The target was the thiol reductase thioredoxin of Ligilactobacillus salivarius: MYNYFRNYQYKKRIKKCEKLKEISIHQFKDLLNNEKKEFVLLGRPNCIYCRKYLPKIISSLEKNNISAYYLNVEEIPVEEGKEMFDKIKIEWLPSLIWIRSKNKVEILNTYSSSSAISLWLKGTLQLK

The starting design was an 81-residue minibinder: QVERLGDYLIYRYEVARGIELRVALPAGSPGREESARAIAAIYRRLAERRKGLGYISLWHIADSPPEALESAEAILRRAEN

The predicted pose of the binder on its target:
């Protein structure tokens, strides 16, 4: 009951946020192989830190007028997810990543404040 | 290797082959360099068993050196479970 309510609120926040667009694992793989620079949020409703930090992440995206894709890792077959995330070194959730180029990924590992997240968003966009 | 981004200083470390760590701390915060070095040591332990595929850049950002170290230690504990 309590986890259902938390999961529902998390999913509702994702769907309501105009700065987030949910994608599939297939679309995520395409983004990794694409040279278009994109932000991707990796998370899942059953993650305490994902639920805790989502409001801060959304606030930073909206405040900076920056869009990102969202990938729900719970919807990925376990072996496919493990293979993919071992290749790009995703060990923790949530993970906000910036696909800088085909072989370069920037990963934010901490979500201490909306200002810190905003610093990361702006800093990565200045990388060429 | 120190960069500036707004009011933060960014300390860069190579923590493993193909894995770079950026620790971002407020420029005026005391103990920032020592904390950044301690955080880098934690990340080197985390990265020790991994092989990079391409270039990975990890960012560790906090609003104070004690908070930054505490969060790094928490990440290490999560990885050891």
């Amino acid at each position: 009951m309590y986890n259902y309510f938390r999961n529902y609120q998390y999913k509702k926040r994702i769907k309501k946020c105009e700065k987030l667009k949910e994608i599939s694992i297939h679309q995520f793989k395409d983004l990794l192989n694409n040279e278009k620079k994109e932000f991707v949020l990796l998370g899942r409703p059953n993650c305490i830190y994902c639920r805790k930090y989502l409001p801060k992440i959304i606030s930073s995206l909206e405040k900076n007028n920056i869009s990102a894709y969202y990938l729900n890792v719970e919807e990925i077959p376990v072996e496919e997810g493990k293979e993919m995330f071992d290749k790009i070194k995703i060990e923790w959730l949530p993970s906000l990543i910036w696909i800088r180029s085909k072989n370069k990924v920037e990963i934010l590992n901490t979500y201490s404040s909306s200002s810190a997240i905003s610093l990361w968003l702006k800093g990565t966009l200045q990388l060429k | 290797q120190v960069e500036r981004l707004g009011d933060y200083l960014i300390y860069r470390y190579e923590v493993a082959r193909g894995i770079e760590l950026r620790v971002a701390l407020p420029a005026g915060s005391p103990g920032r360099e020592e904390s950044a070095r301690a955080i880098a040591a934690i990340y080197r332990r985390l990265a020790e068993r991994r092989k990079g595929l391409g270039y990975i850049s990890l960012w560790h950002i906090a609003d104070s050196p004690p908070e930054a170290l505490e969060s790094a230690e928490a990440i290490l504990r999560r990885a050891e479970n």

The site centred on a target strand around V105 and I107, which paired backbone to backbone with the binder's fourth strand. On one side, the binder's helices met target W92 and Y49; on the other, its sheet covered target L108, A116, L119 and W120. All structures and outcomes here were computed, not measured. Each round mutated the baseline, meaning the best design so far.

Round 1 tried P65V+R78E in the second helix. P65 had no steady target contact, while R78 lay against target Y49 and hydrogen-bonded to the L93 backbone. The variant was a comparable predicted hit, and the baseline stayed. V65 still made no lasting contact, and E78 rested on target W92, perhaps offsetting what the arginine had supplied.

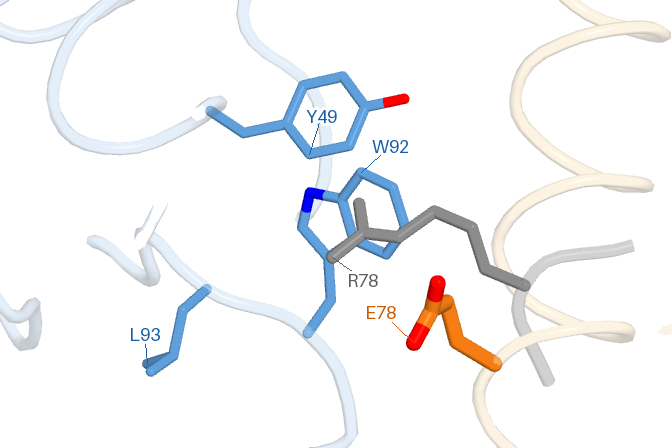
R78E is shown with the old side chain in gray, the new one in orange, and target Y49, W92 and L93 in blue. Dashes in these pictures mark polar contacts in a single prediction; the discussion ignores those that don't recur across predictions.

Round 2 evaluated L5Q+Y8S. Both original residues touched target L119, and L5 also reached G123. The result was modelled as a far looser binder and was dropped. No reliable pose emerged, but polar replacements plausibly removed useful hydrophobic cover.

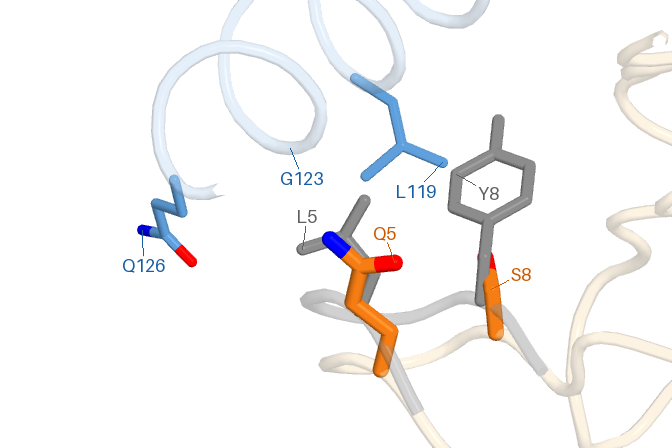
L5Q+Y8S is shown with target L119, G123 and Q126.

Round 3 brought R50I+R78F. R50 touched target K89 and formed a salt bridge with E91; R78 met Y49 and L93. Set against the baseline, this was a stronger predicted binder, and it was carried forward. The pose shifted, with I50 on target W92 and F78 among C47, Y49, E91, W92 and L93. This largely nonpolar patch probably suited hydrophobic side chains, though neither mutation was tested alone.

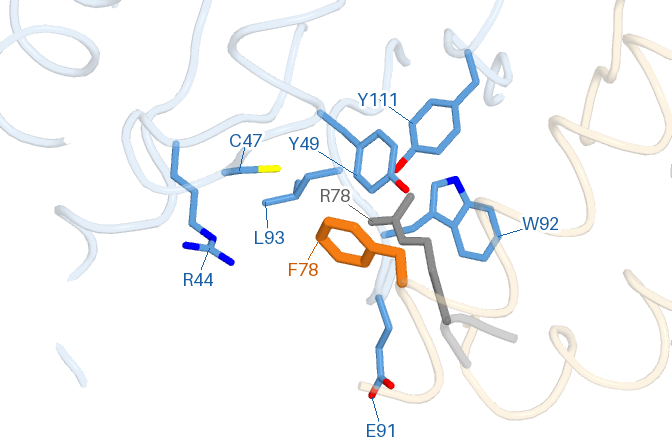
R78F is shown with target residues including C47, Y49, W92 and L93.

Round 4 made I61V+F78T. Binder I61 sat against target L108, A116 and W120, and F78 occupied the W92 patch. With these applied, predicted binding went down sharply, so neither was kept. V61 no longer reached target W120 and T78 held no steady contact, suggesting that the smaller side chains left space unfilled.

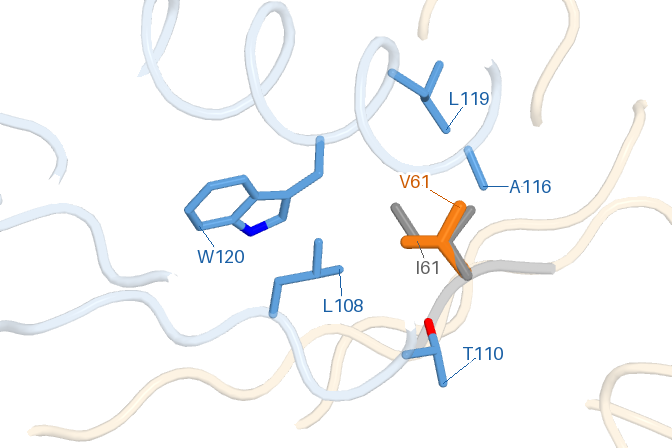
I61V is shown near target L108, A116 and W120.

Round 5 tried L53P+S57N. Loop residue L53 rested on target K87, and S57, in the paired strand, on E106. Given these mutations, the model expected diminished binding, and the baseline stood. N57 kept the pairing and hydrogen-bonded to target E106, while P53 only grazed K89. Lost packing or proline's rigidity may have outweighed the added bond.

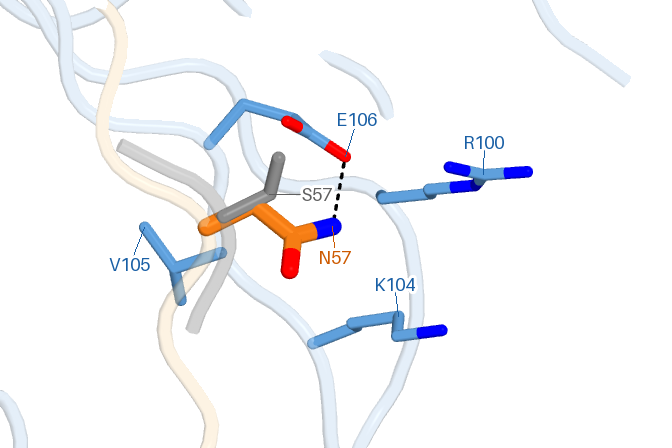
S57N is shown with target R100, K104, V105 and E106.

Round 6 tested K51Y+S71F. K51 made a salt bridge with target D86 and a backbone hydrogen bond with K89; S71 touched Y111. Versus the baseline, the pair was predicted to bind worse and was set aside. Y51 leaned on target K89 and F71 on T110, but both of the lysine's polar links were gone, a likely cost.

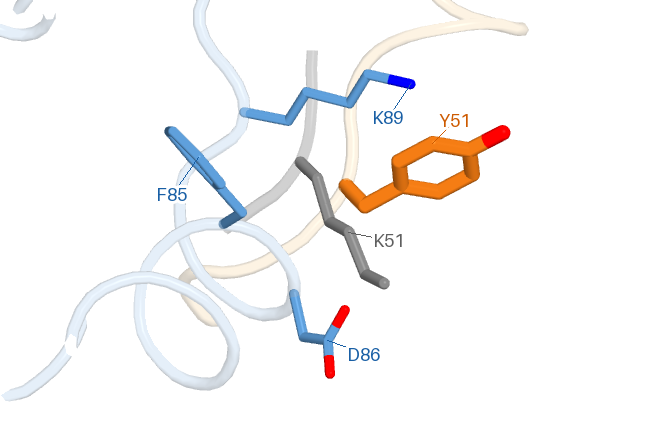
K51Y is shown with target F85, D86 and K89.

Round 7 introduced L5V+S57I, where L5 touched target L119 and S57 touched E106. This binder was a stronger predicted hit and became the baseline. I57 preserved the strand pairing, binder V5, Y8 and I10 gathered on target L125, and binder E3 reached target L127. The wider contact may have helped, as may isoleucine's preference for strands.

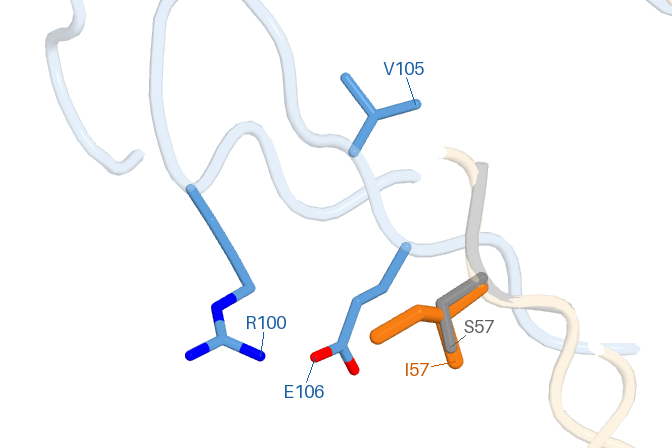
S57I is shown with target R100, V105 and E106.

Round 8 evaluated R12L+G52L. R12 lay on target L127, and G52 brushed K87 and I88. The computed result was a much looser binder, which was discarded. It had no dependable pose to inspect, though the loop may have needed glycine's flexibility or small size.

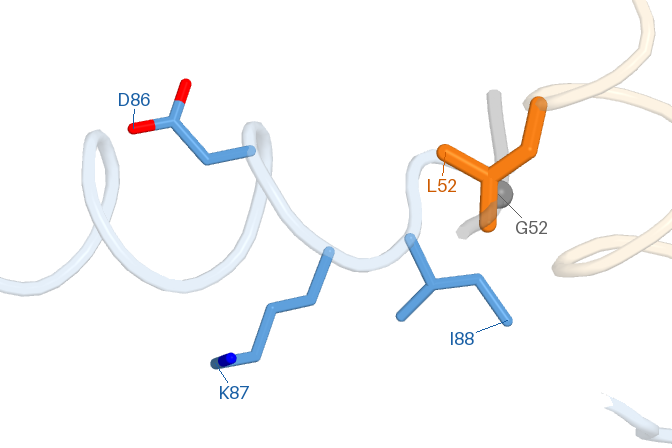
G52L is overlaid on the baseline pose beside target D86, K87 and I88.

Round 9 made A62L+A74L. A62 grazed target S112, and A74 touched Y111. Set against the baseline, the variant was predicted to be equivalent and was not adopted. The leucines met the same partners, so extra bulk apparently added little.

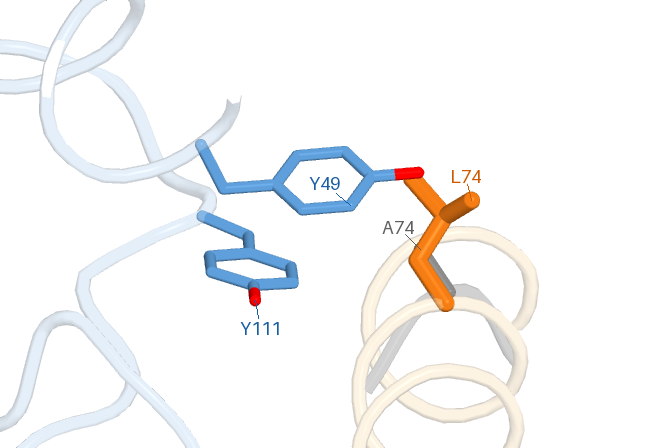
A74L is shown with target Y49 and Y111.

Round 10 tried G54S+W59F. G54 skimmed target N103, while W59 hydrogen-bonded to E106 and lay against L108, W120 and L125. Predicted binding fell steeply, and the baseline stayed. The variant could not be placed reliably. Phenylalanine lacks tryptophan's reach and ring NH, which may have mattered, although G54S could have contributed.

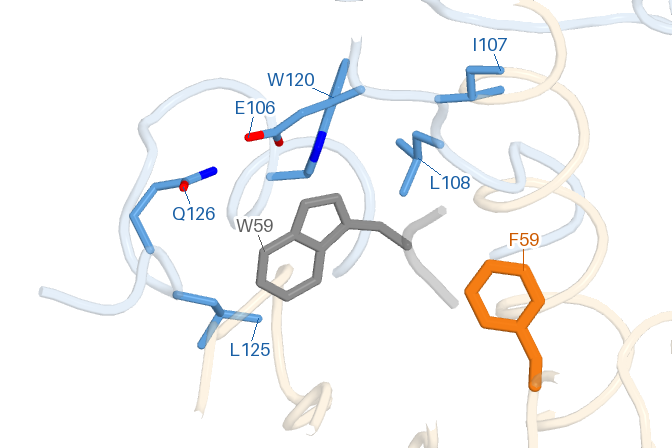
W59F is overlaid on the baseline pose near target E106, L108, W120 and L125.

Round 11 tested Y8L+I57K. Y8 covered target L119 and L125, and I57 lay on E106. The model expected diminished binding, so the pair was dropped. L8 only brushed target L119; K57 formed a salt bridge with E106 but approached the positive R100. Repulsion or thinner packing could explain the decline.

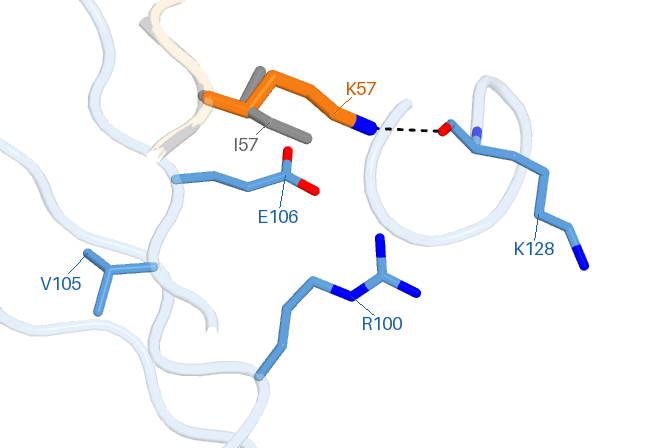
I57K is shown with target R100, V105, E106 and K128.

Round 12 brought E3L+K51R. E3 touched target L127, and K51 was backbone-bonded to K89. Versus the baseline, the variant bound far worse in the prediction and was rejected. With no trustworthy pose, contacts could not explain why, and the charge at position 51 had not changed.

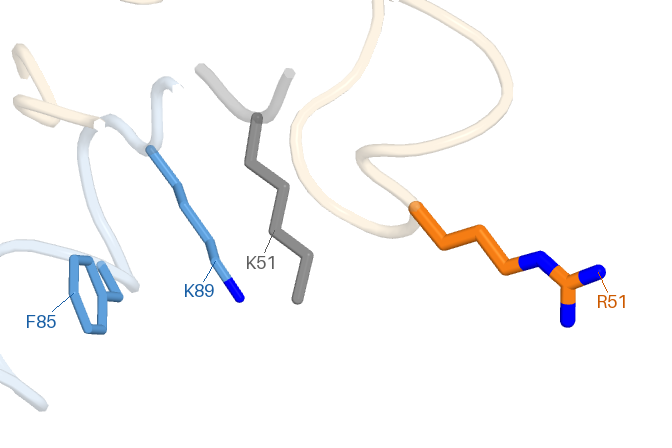
K51R is overlaid on the baseline pose beside target F85 and K89.

Round 13 combined G54S+F78T, changing the glycine near target N103 and the ring in the W92 patch. This was a weaker predicted hit and was not kept. S54 rested on target N103, T78 retained only Y49, and binder I50 and K51 lost their hold on target W92 and K89. As in round 4, removing the ring was a plausible cause.

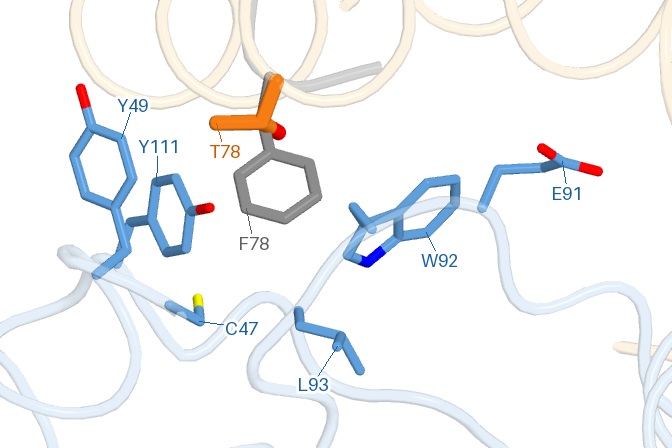
F78T is shown with target residues including C47, Y49, W92 and L93.

Round 14 evaluated L46W+F78Y, at two positions that both touched target W92. The variant was modelled as a far looser binder, leaving the baseline in place. No convincing pose was found; the larger side chains may have crowded the patch, or the tyrosine hydroxyl may have been costly to bury.

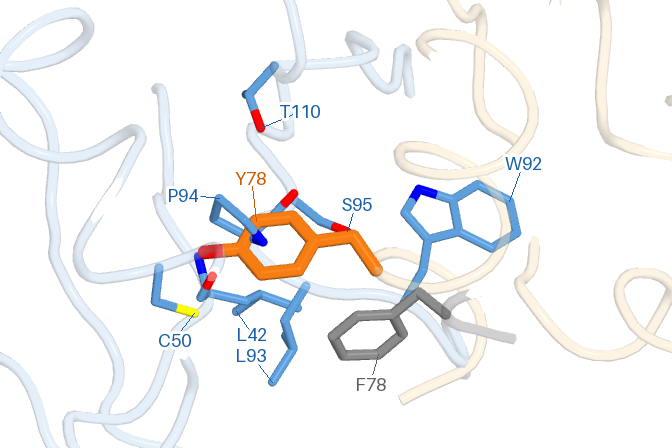
F78Y is overlaid on the baseline pose near target C50, W92, L93 and P94.

Round 15 made V5K+L58V. V5 touched target L125, and L58 touched I107. Set against the baseline, it was an equivalent binder in the model and was not adopted. K5 lay along target T124 and L125 and hydrogen-bonded to the Q126 backbone, while V58 scarcely reached I107. Gain and loss may have cancelled.

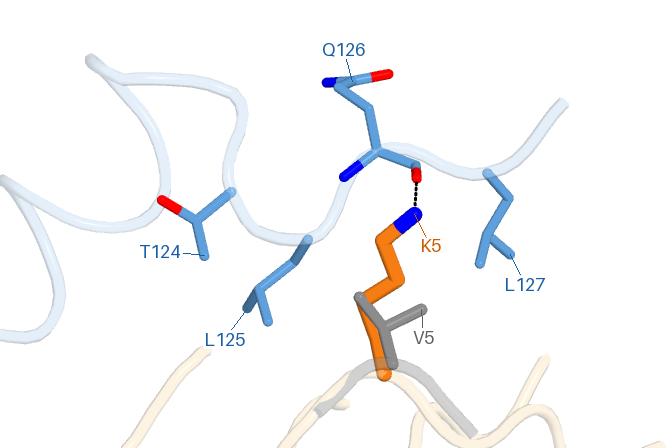
V5K is shown with target T124, L125, Q126 and L127.

Round 16 tried K51W+L53R, whose original residues made backbone hydrogen bonds with target K89 and K87, respectively. With both applied, predicted binding dropped greatly, and the baseline held. The pose was too uncertain to read, but bulk at 51 or a positive charge beside target K87 could have disturbed the loop.

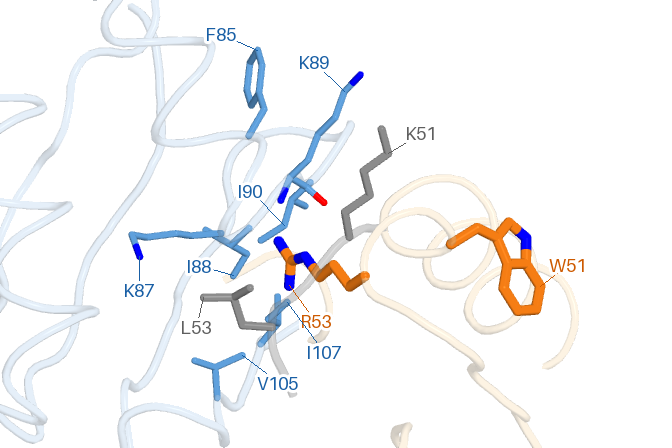
K51W+L53R is overlaid on the baseline pose near target F85, K87, I88 and K89.

Round 17 tested Y55D+A79L. Y55 lay on target K104 and paired with the N103 and V105 backbones; A79 grazed E91. Given these mutations, the model expected improved binding, and both were kept. D55 preserved the pairing, and L79 settled against target E91 and W92. Fuller cover of W92 may have helped, as may a negative charge near target K104, although no salt bridge appeared there.

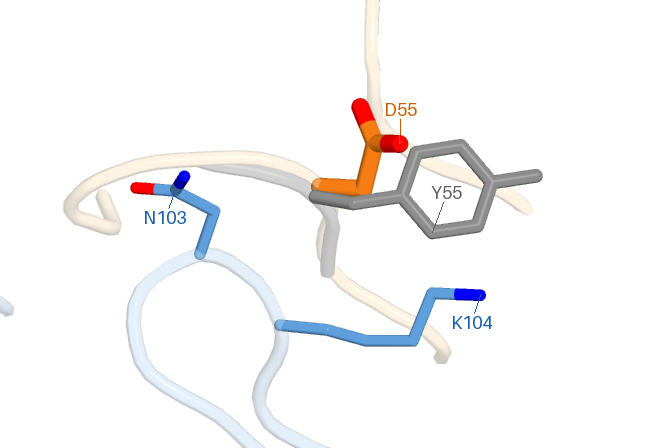
Y55D is shown with target N103 and K104.

The best design overall carried L5V+R50I+Y55D+S57I+R78F+A79L and was predicted to bind far better than the start: QVERVGDYLIYRYEVARGIELRVALPAGSPGREESARAIAAIYRRLAERIKGLGDIILWHIADSPPEALESAEAILRFLEN

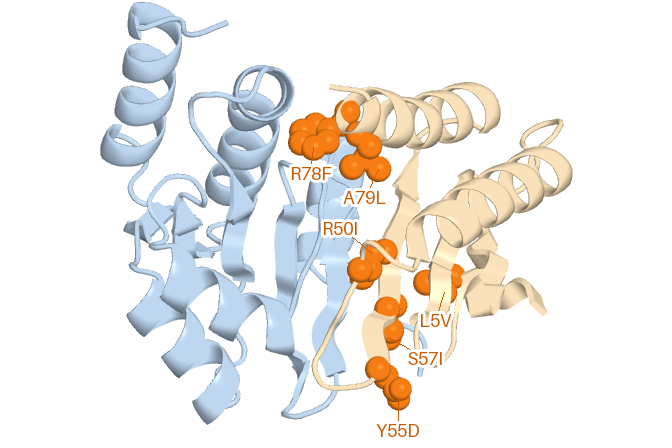
The final complex is shown with the target in pale blue, the binder in pale orange and the mutated side chains as orange spheres.

Because mutations came in pairs, preferences at single positions remained inferences. The predictions favored a binder strand, positions 55 to 59, paired with the target backbone from N103 to N109. Along it they favored isoleucine at 57, with binder W59 and I61 covering target L108 and W120, and they accepted aspartate at 55. Around target W92 they favored hydrophobic side chains: binder L46, I50, L79 and a phenylalanine at 78. On the opposite flank, they favored keeping binder Y8 over target L119 and L125, while position 5 accommodated valine or lysine.

The predictions argued against shrinking binder residues 8, 59, 61 or 78, enlarging 46 and 78 together, or placing a positive charge near target R100. They also favored leaving the binder loop from K51 to G54 intact, since every variant that altered it was predicted to bind more weakly.